# Designing a nanobody against a KEOPS complex subunit

A lone cysteine sits on a helix of the target, a KEOPS complex subunit from Candidatus Thermoplasmatota. Hydrophobic side chains and arginines lie nearby, and a strand bearing glutamates runs alongside.

Target sequence: MRSAVIEIEFEERKDLDIIFRSVKPEVEKEIPKTKVSIEKIDNKMMILRIESKDTSSLRAACNSFLRWIETARSVKEVIEVEDN

Starting nanobody: QVQLQESGGGLVQAGGSLRLSCAASGGTSNLKAMGWFRQAPGKEREFVAASGKSGDSTYYADSVRGRFTISRDNAKNTVYLEMNSLKPEDTAVYYCAATRLRVRRPSNDLAYLFWGQGTQVTVSS

Structure prediction before any mutation:
Amino acid sequence: MRSAVIEIEFEERKDLDIIFRSVKPEVEKEIPKTKVSIEKIDNKMMILRIESKDTSSLRAACNSFLRWIETARSVKEVIEVEDN
Amino acid sequence: QVQLQESGGGLVQAGGSLRLSCAASGGTSNLKAMGWFRQAPGKEREFVAASGKSGDSTYYADSVRGRFTISRDNAKNTVYLEMNSLKPEDTAVYYCAATRLRVRRPSNDLAYLFWGQGTQVTVSS
């Protein structure tokens, strides 16, 4: 088994909350031989924990969830610009 | 997607210097960190250095601290690695990497989504 912990910082609590809620459903999906969790810490940080059978699966899982997080953040930024 | 192009690698004698460059193109807004990793034959890829968006935070592996300097030119979307006092153990393929996420541990290669093709650095004695 191989594991990773990725700590992602946010400037504002509201950004953290929005991204966390967008990503949580994907984390709750069952993935064979892979365990994923996310937590919010100190109103400024999200911790992504991934455990997989091997390094290749771990990298694939990390890549997937980080792309999901970046996508959610990019959508939020577009919405905020349009509101101004 | 973001594309990264490294340059500046080559053959140099021990004690010498090299400057690596990595230019980013294609959707380069919001790159929160850019950095360098390296991989010697038969070894795992290891962290070398990383720079945050405005260059106000820089990070170095212990093995290169004091010898290597990372800098970033946001106008050119380019990160540089000035390598001084090179040793044979610095011989590796050097990879540029980037991420749009602000991560606490920029030494974690799993946090980077965009990677260059690598440039060879060879340090001979």
């Amino acid at each position: 088994m191989r594991s990773a912990v990725i700590e992602i910082e946010f400037e504002e609590r509201k950004d953290l909350d929005i991204i966390f809620r967008s990503v949580k459903p994907e984390v709750e999906k069952e993935i064979p031989k892979t365990k994923v969790s996310i937590e919010k810490i100190d109103n400024k940080m999200m911790i992504l924990r991934i455990e997989s059978k091997d390094t290749s699966s771990l990298r694939a899982a990390c890549n997937s969830f980080l792309r999901w997080i970046e996508t959610a953040r990019s959508v939020k930024e577009v919405i905020e610009v349009e509101d101004n | 997607q973001v594309q990264l192009q490294e340059s500046g690698g080559g053959l140099v004698q021990a004690g010498g210097s090299l400057r690596l460059s990595c230019a980013a193109s294609g959707g380069t807004s919001n790159l929160k960190a850019m950095g360098w990793f390296r991989q010697a034959p038969g070894k795992e890829r290891e962290f070398v250095a990383a720079s945050g968006k405005s260059g106000d935070s820089t990070y170095y592996a212990d093995s290169v601290r004091g010898r290597f300097t990372i800098s970033r030119d946001n106008a050119k979307n380019t990160v540089y690695l000035e390598m001084n006092s090179l040793k044979p153990e610095d011989t590796a393929v050097y990879y540029c990497a980037a991420t749009r996420l602000r991560v606490r541990r920029p030494s974690n290669d799993l946090a980077y989504l965009f990677w260059g093709q690598g440039t060879q650095v060879t340090v001979s004695s």

Numbering is sequential along each chain and follows no antibody scheme. The binder engages mainly through its CDR3 loop, where all changes fall unless noted. Every structure here, like every gain or loss, is a computational estimate rather than a measurement.

Design 1. Problem: Binder Arg100 forms a salt bridge with target Glu70 and a backbone hydrogen bond with Arg73. Binder Arg102 pairs backbones with target Glu9 and charges with Glu11. What does R100A/R102N do? Solution: The pair is predicted to be helpful and is carried forward. Ala100 only grazes the target, while Asn102 keeps the backbone bond and packing with Glu9. Both salt bridges seem dispensable, though the contacts do not explain the gain.

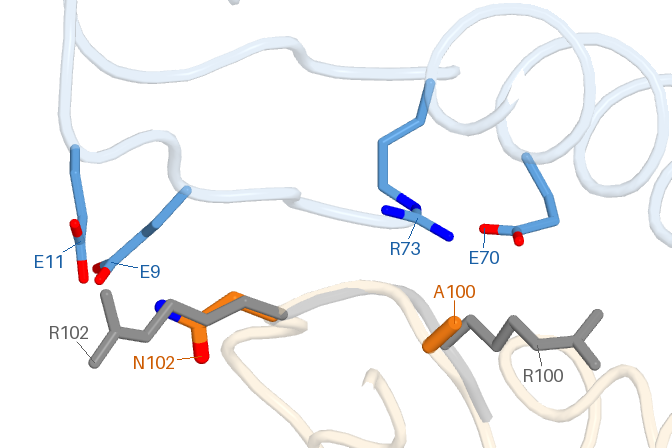
R102N and R100A near target Glu9, Glu11, Glu70 and Arg73, with old side chains gray, new ones orange and target residues blue. Each close-up shows one of several predicted models, with close polar atoms joined by dashes; the discussion ignores those that don't recur across predictions.

Design 2. Problem: Binder Asp109 forms a salt bridge with target Arg59, Leu110 rests on target Leu58, Arg59 and Cys62, and Leu113 on target Asn63, Leu66, Arg67 and Glu70. How does D109M/L110Q/L113I fare? Solution: The calculation strongly disfavors it. The salt bridge disappears, Ile113 reaches only Leu66 and Arg67, and Gln110 lies against target Ala4, Leu58 and Cys62. A polar amide in that greasy patch may be one of several costs.

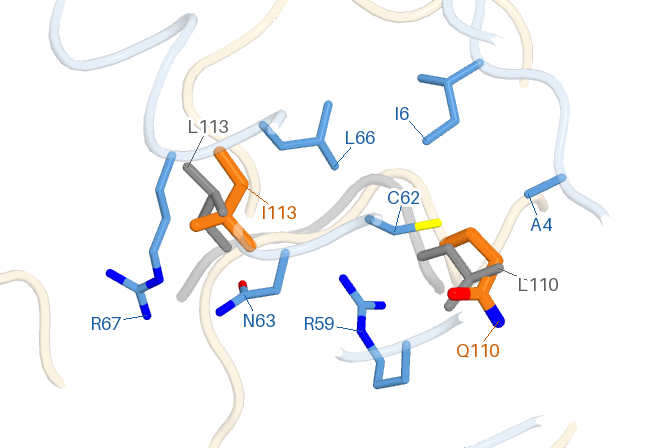
L110Q and L113I with target Ala4, Arg59, Cys62, Leu66 and Arg67.

Design 3. Problem: Binder Ala100 skims target Glu70 and Arg73. Binder Arg104 pairs backbones with target Glu7, leans on Met45 and forms a salt bridge with Glu9. What follows from A100K/R104Y? Solution: It is predicted to be very harmful. The binder can no longer be placed reliably. Losing a positive charge beside the acidic strand is a plausible cause, but Lys100 could also contribute.

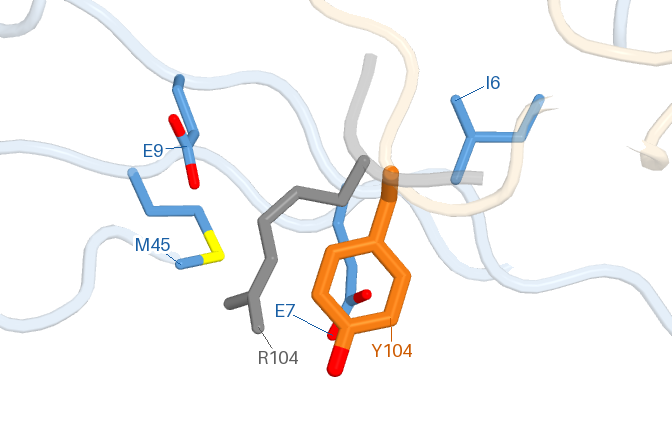
R104Y, overlaid on the earlier pose, with target Glu7, Glu9 and Met45.

Design 4. Problem: Binder Asp109 pairs with target Arg59, Ala111 brushes target Ile6 and Leu66, and Leu113 lies along the target helix. What about D109Y/A111F/L113S? Solution: This set is heavily disfavored, and no dependable complex emerges. The two new rings may crowd the interface, while serine probably gives up leucine's hydrophobic contact.

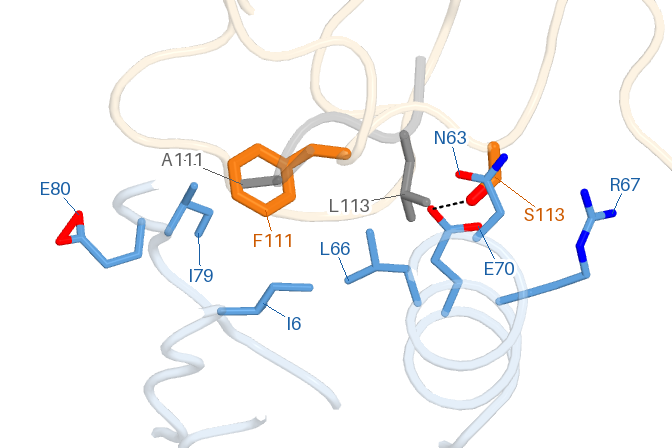
L113S and A111F with target Ile6, Asn63, Leu66, Arg67 and Glu70.

Design 5. Problem: Binder Leu110 sits against target Leu58, Arg59 and Cys62. Does switching to its isomer, L110I, matter? Solution: The change is predicted to be harmful. Ile110 retains Arg59 and Cys62 but trades Leu58 for target Ile6. Since both side chains are hydrophobic, shape is the likely issue: isoleucine branches closer to the backbone.

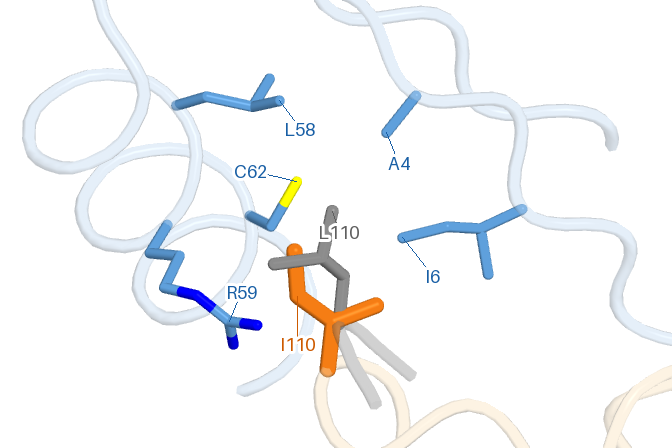
L110I among target Ala4, Ile6, Leu58, Arg59 and Cys62.

Design 6. Problem: How does the same patch, around target Leu58 and Cys62, respond when L110R replaces the binder's leucine? Solution: Arginine is strongly disfavored by the calculation. The binder's position becomes uncertain, probably because the change puts a positive charge on a hydrophobic surface next to target Arg59, which is also positive.

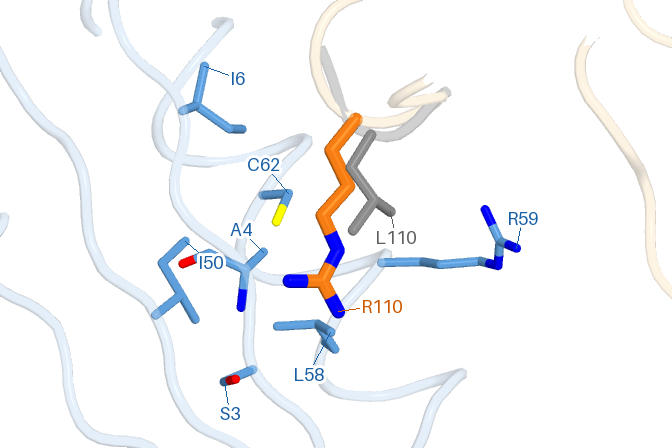
L110R, overlaid on the earlier pose, with target Ala4, Leu58, Arg59 and Cys62.

Design 7. Problem: Binder Leu110 still covers target Leu58, Arg59 and Cys62. What happens with L110F? Solution: The calculation favors it, and it joins R100A/R102N in the best design so far. Phe110 keeps those partners and adds target Ala4. Nearby, binder Asn108 gains a hydrogen bond to the backbone of target Val5, and binder Asp109 a backbone hydrogen bond with Arg59. The larger nonpolar ring appears to fill the patch better and may settle the neighboring loop.

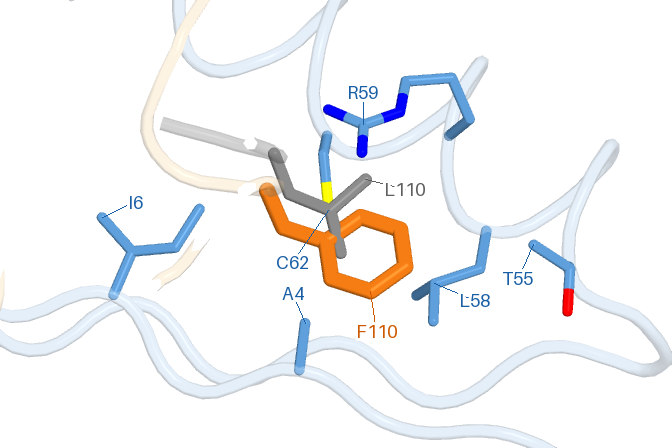
L110F among target Ala4, Leu58, Arg59 and Cys62.

Design 8. Problem: Binder Asn108 now hydrogen-bonds to the backbone of target Val5. What does N108F do? Solution: It is predicted to be very harmful. Phe108 finds no stable partner, and binder Leu101 and Arg105 lose their contacts with target Ile8 and Glu7, respectively. A phenyl ring cannot replace the amide's hydrogen bond, which may help hold the loop along the strand.

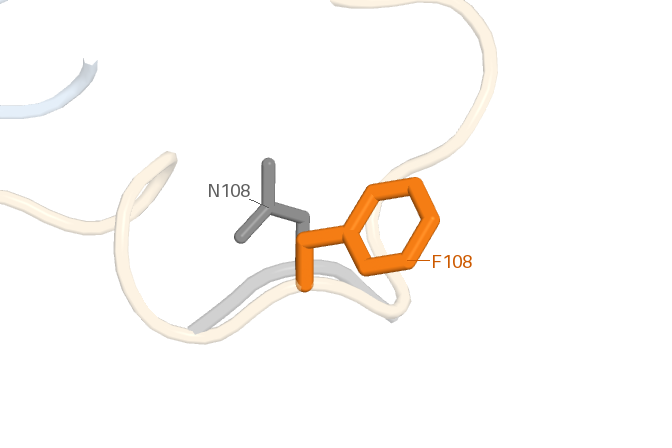
N108F, with the earlier binder overlaid on the new pose and no target residue near enough to draw.

Design 9. Problem: Binder Asn102 pairs backbones with target Glu9, Val103 lightly touches the target strand, and Asp109 holds target Arg59. How does N102M/V103I/D109S fare? Solution: The trio is predicted to be helpful, and all three are kept. Met102 preserves the backbone bond and lies against both Glu9 and target Glu11, while Ile103 makes little contact. Ser109 hydrogen-bonds to Arg59 in place of the salt bridge, and binder Ala111 settles onto target Ile6. Broader packing may explain the gain, but no single change can take the credit.

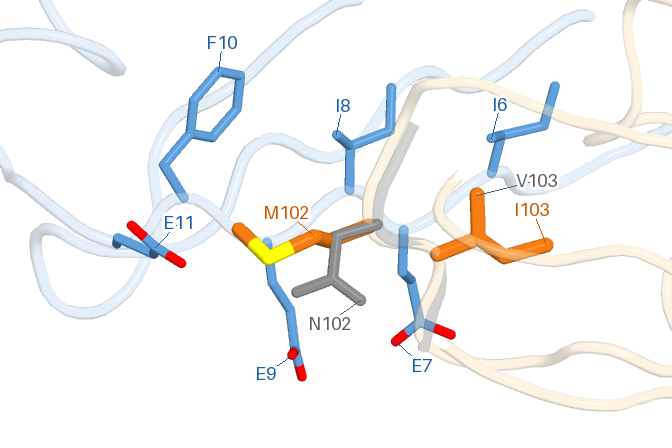
N102M and V103I along target residues Ile6 to Glu11.

Design 10. Problem: Binder Asn108 bonds to target Val5, Ala111 meets target Ile6, and Leu113 rests on target Leu66 and Arg67. What comes of N108S/A111T/L113F? Solution: The calculation strongly disfavors the combination and yields no trustworthy arrangement. Serine may be too short to reach Val5, and the two larger side chains may fit poorly.

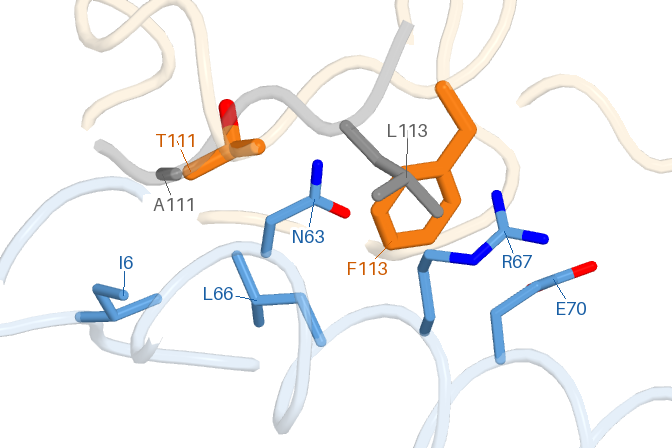
L113F and A111T with target Ile6, Asn63, Leu66, Arg67 and Glu70.

Design 11. Problem: Binder Asn108 reaches the backbone of target Val5 with an amide. What if N108H offers an imidazole? Solution: The change is predicted to be very harmful. His108 still makes the hydrogen bond, although binder Arg104 loses its salt bridge with target Glu9. The bond alone seems insufficient, and asparagine's compact shape may matter too.

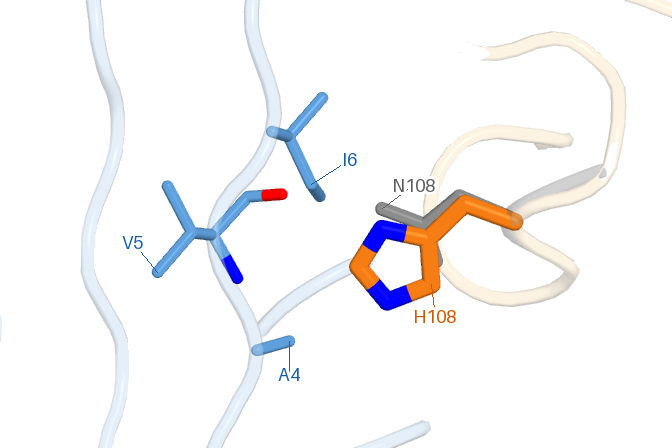
N108H beside target Ala4, Val5 and Ile6.

Design 12. Problem: Binder Leu101 nestles against target Ile8 and Ile69, spanning strand and helix, while Asn108 bonds to target Val5. What does L101Q/N108K do? Solution: It is heavily disfavored, leaving the binder without a reliable placement. Glutamine is probably too polar for the two isoleucines, and lysine too long for asparagine's role, but their effects cannot be separated.

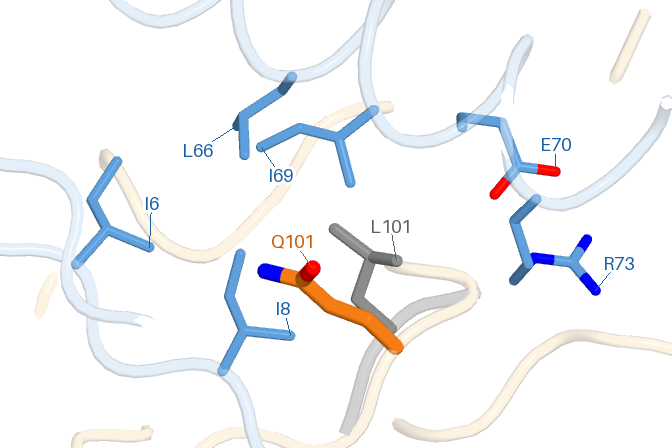
L101Q, overlaid on the earlier pose, with target Ile8, Leu66, Ile69 and Glu70.

Design 13. Problem: Binder Asn30, in CDR1, grazes target Arg73 and Glu77. Binder Arg104 forms a salt bridge with target Glu9, and Leu113 contacts target Leu66 and Arg67. How does N30E/R104L/L113Y compare? Solution: The set is predicted to be very harmful. Glu30 has no lasting contact, and Leu104 keeps the backbone bond and packing without the salt bridge. Tyr113 spreads to target Asn63 and Glu70. The lost charge pair or the added bulk could be responsible.

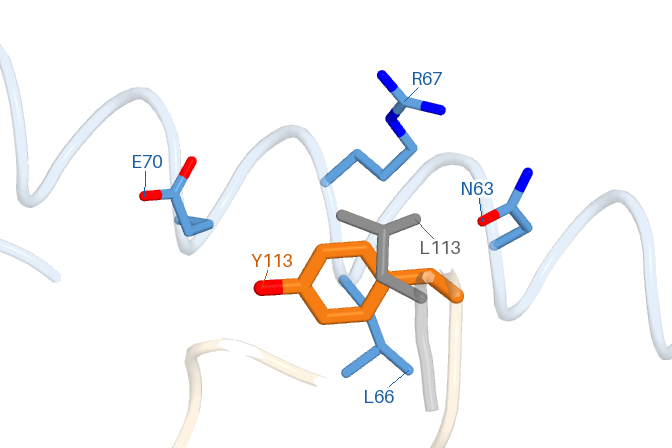
L113Y against target Asn63, Leu66, Arg67 and Glu70.

Design 14. Problem: Binder Asn30 lies near target Arg73, Arg104 against target Glu7, Glu9 and Met45, and Asn108 beside target Val5. What about N30D/R104L/N108Y? Solution: The calculation strongly disfavors it. The modelled complex is too uncertain to show new contacts. Removing the charge at 104 and the small amide at 108 plausibly loosens two holds on the target strand at once.

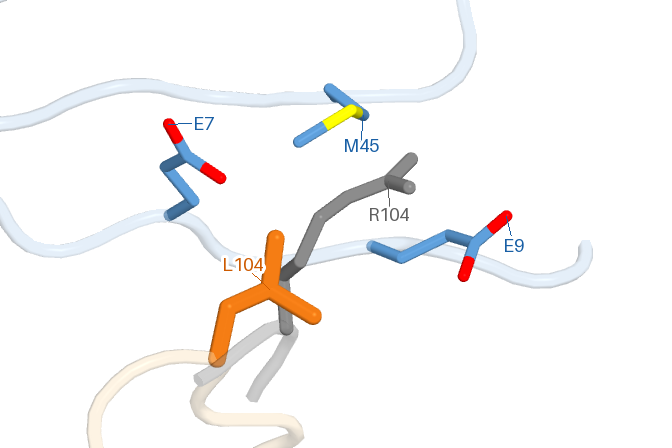
R104L with target Glu7, Glu9 and Met45.

Design 15. Problem: Binder Met102 lies across target Glu9 and Glu11, and Arg105 forms a salt bridge with target Glu7. What follows from M102P/R105K? Solution: The pair is predicted to be harmful. Lys105 keeps the salt bridge, and Pro102 retains a backbone bond with Glu9 while trading Glu11 for target Ile8. Proline is rigid and lacks a backbone NH, so it may suit strand pairing less well, though lysine could share the blame.

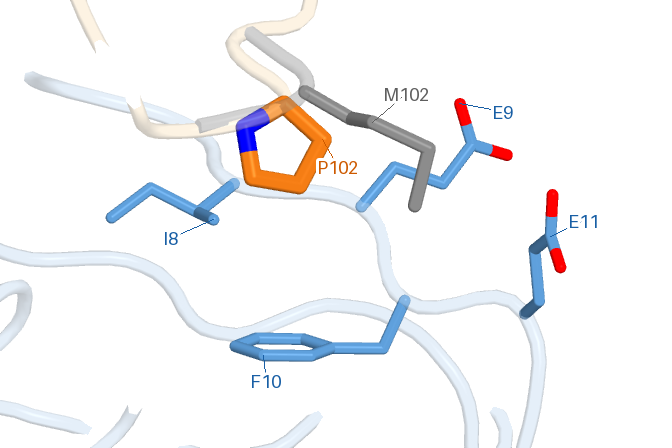
M102P beside target Ile8, Glu9, Phe10 and Glu11.

Design 16. Problem: Binder Leu113 rests on target Leu66 and Arg67. What does L113F do by itself? Solution: It is strongly disfavored by the calculation. Yet Phe113 adds contacts with target Asn63 and Glu70 and a backbone hydrogen bond with Arg67, so the contacts do not explain the result. A side chain can touch more of the target without improving the design.

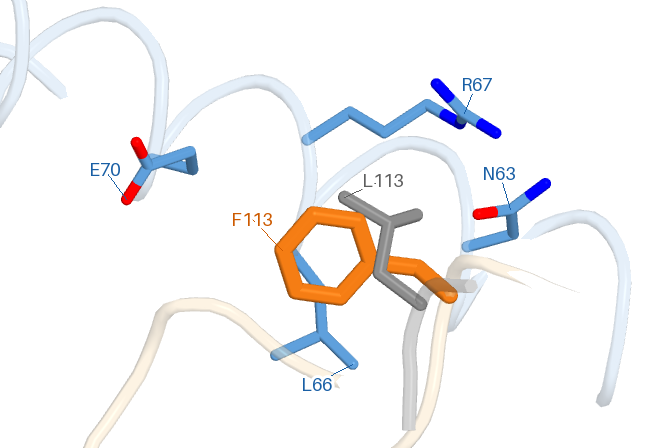
L113F against target Asn63, Leu66, Arg67 and Glu70.

Design 17. Problem: Binder Ile103 brushes target Glu7, Phe110 covers the patch around target Cys62, and Ala111 meets target Ile6. How does I103R/F110I/A111P fare? Solution: Together they are predicted to be very harmful, and no clear docking position emerges. Isoleucine at 110 is already disfavored in design 5, and proline may additionally distort the loop.

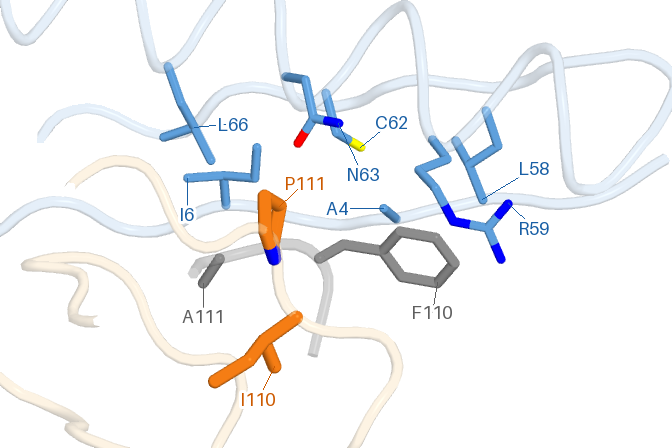
F110I and A111P with target Ala4, Ile6, Leu58, Arg59 and Cys62.

Design 18. Problem: Binder Tyr112 makes only glancing contact with target Asn63 and Leu66. What does Y112H do? Solution: The calculation heavily disfavors it and cannot place the binder with confidence. Such light contacts do not account for this. Tyrosine may instead support the shape of CDR3 itself.

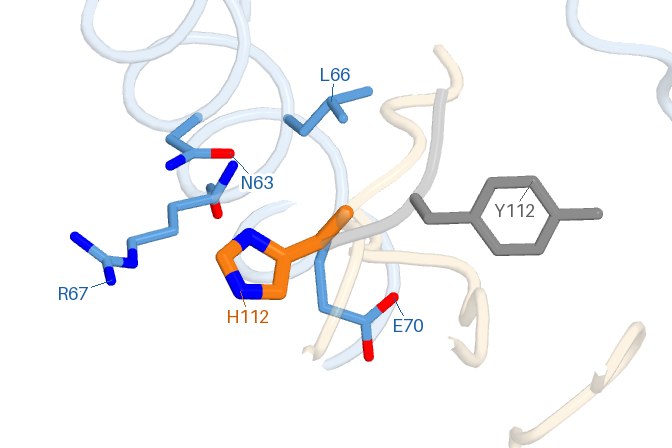
Y112H, overlaid on the earlier pose, with target Asn63, Leu66, Arg67 and Glu70.

The best design overall is design 9. It carries R100A/R102M/V103I/D109S/L110F relative to the start, is strongly favored over it by the calculation, and has a confidently predicted interface.

Final sequence: QVQLQESGGGLVQAGGSLRLSCAASGGTSNLKAMGWFRQAPGKEREFVAASGKSGDSTYYADSVRGRFTISRDNAKNTVYLEMNSLKPEDTAVYYCAATALMIRRPSNSFAYLFWGQGTQVTVSS

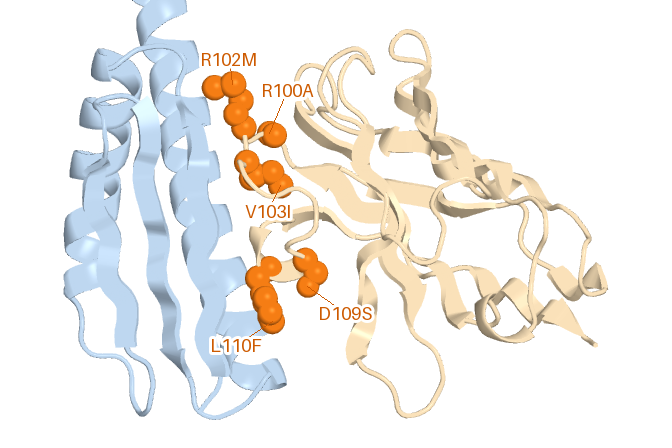
The whole final complex, with the target pale blue, the binder pale orange and side chains that differ from the start as orange spheres.

What does this target want from a binder? Along its strand, the predictions favor a CDR3 that pairs backbones, with binder Met102 opposite target Glu9 and binder Arg104 opposite target Glu7. Positive side chains at binder positions 104 and 105 complement those glutamates, and a compact asparagine at 108 reaches the backbone of target Val5. Outside CDR3, the binder's framework Glu44 and CDR2 Lys53 form modelled salt bridges with target Arg2 and Glu11, respectively, though neither is tested by a change.

Toward the helix, the predictions favor hydrophobic binder residues of particular shapes: phenylalanine at 110 over target Ala4, Leu58, Arg59 and Cys62, leucine at 101 against target Ile8 and Ile69, and leucine at 113 on target Leu66 and Arg67. Small residues complete the surface, with binder Ala111 on target Ile6 and binder Ser109 hydrogen-bonding to target Arg59. The starting salt bridges from binder positions 100, 102 and 109 appear optional.

Single changes to the binder argue against arginine or isoleucine at 110, phenylalanine or histidine at 108, phenylalanine at 113 and histidine at 112. With less certainty, because the changes come in groups, the predictions also disfavor a polar residue at 101, an uncharged one at 104, proline at 102 and larger side chains at 111.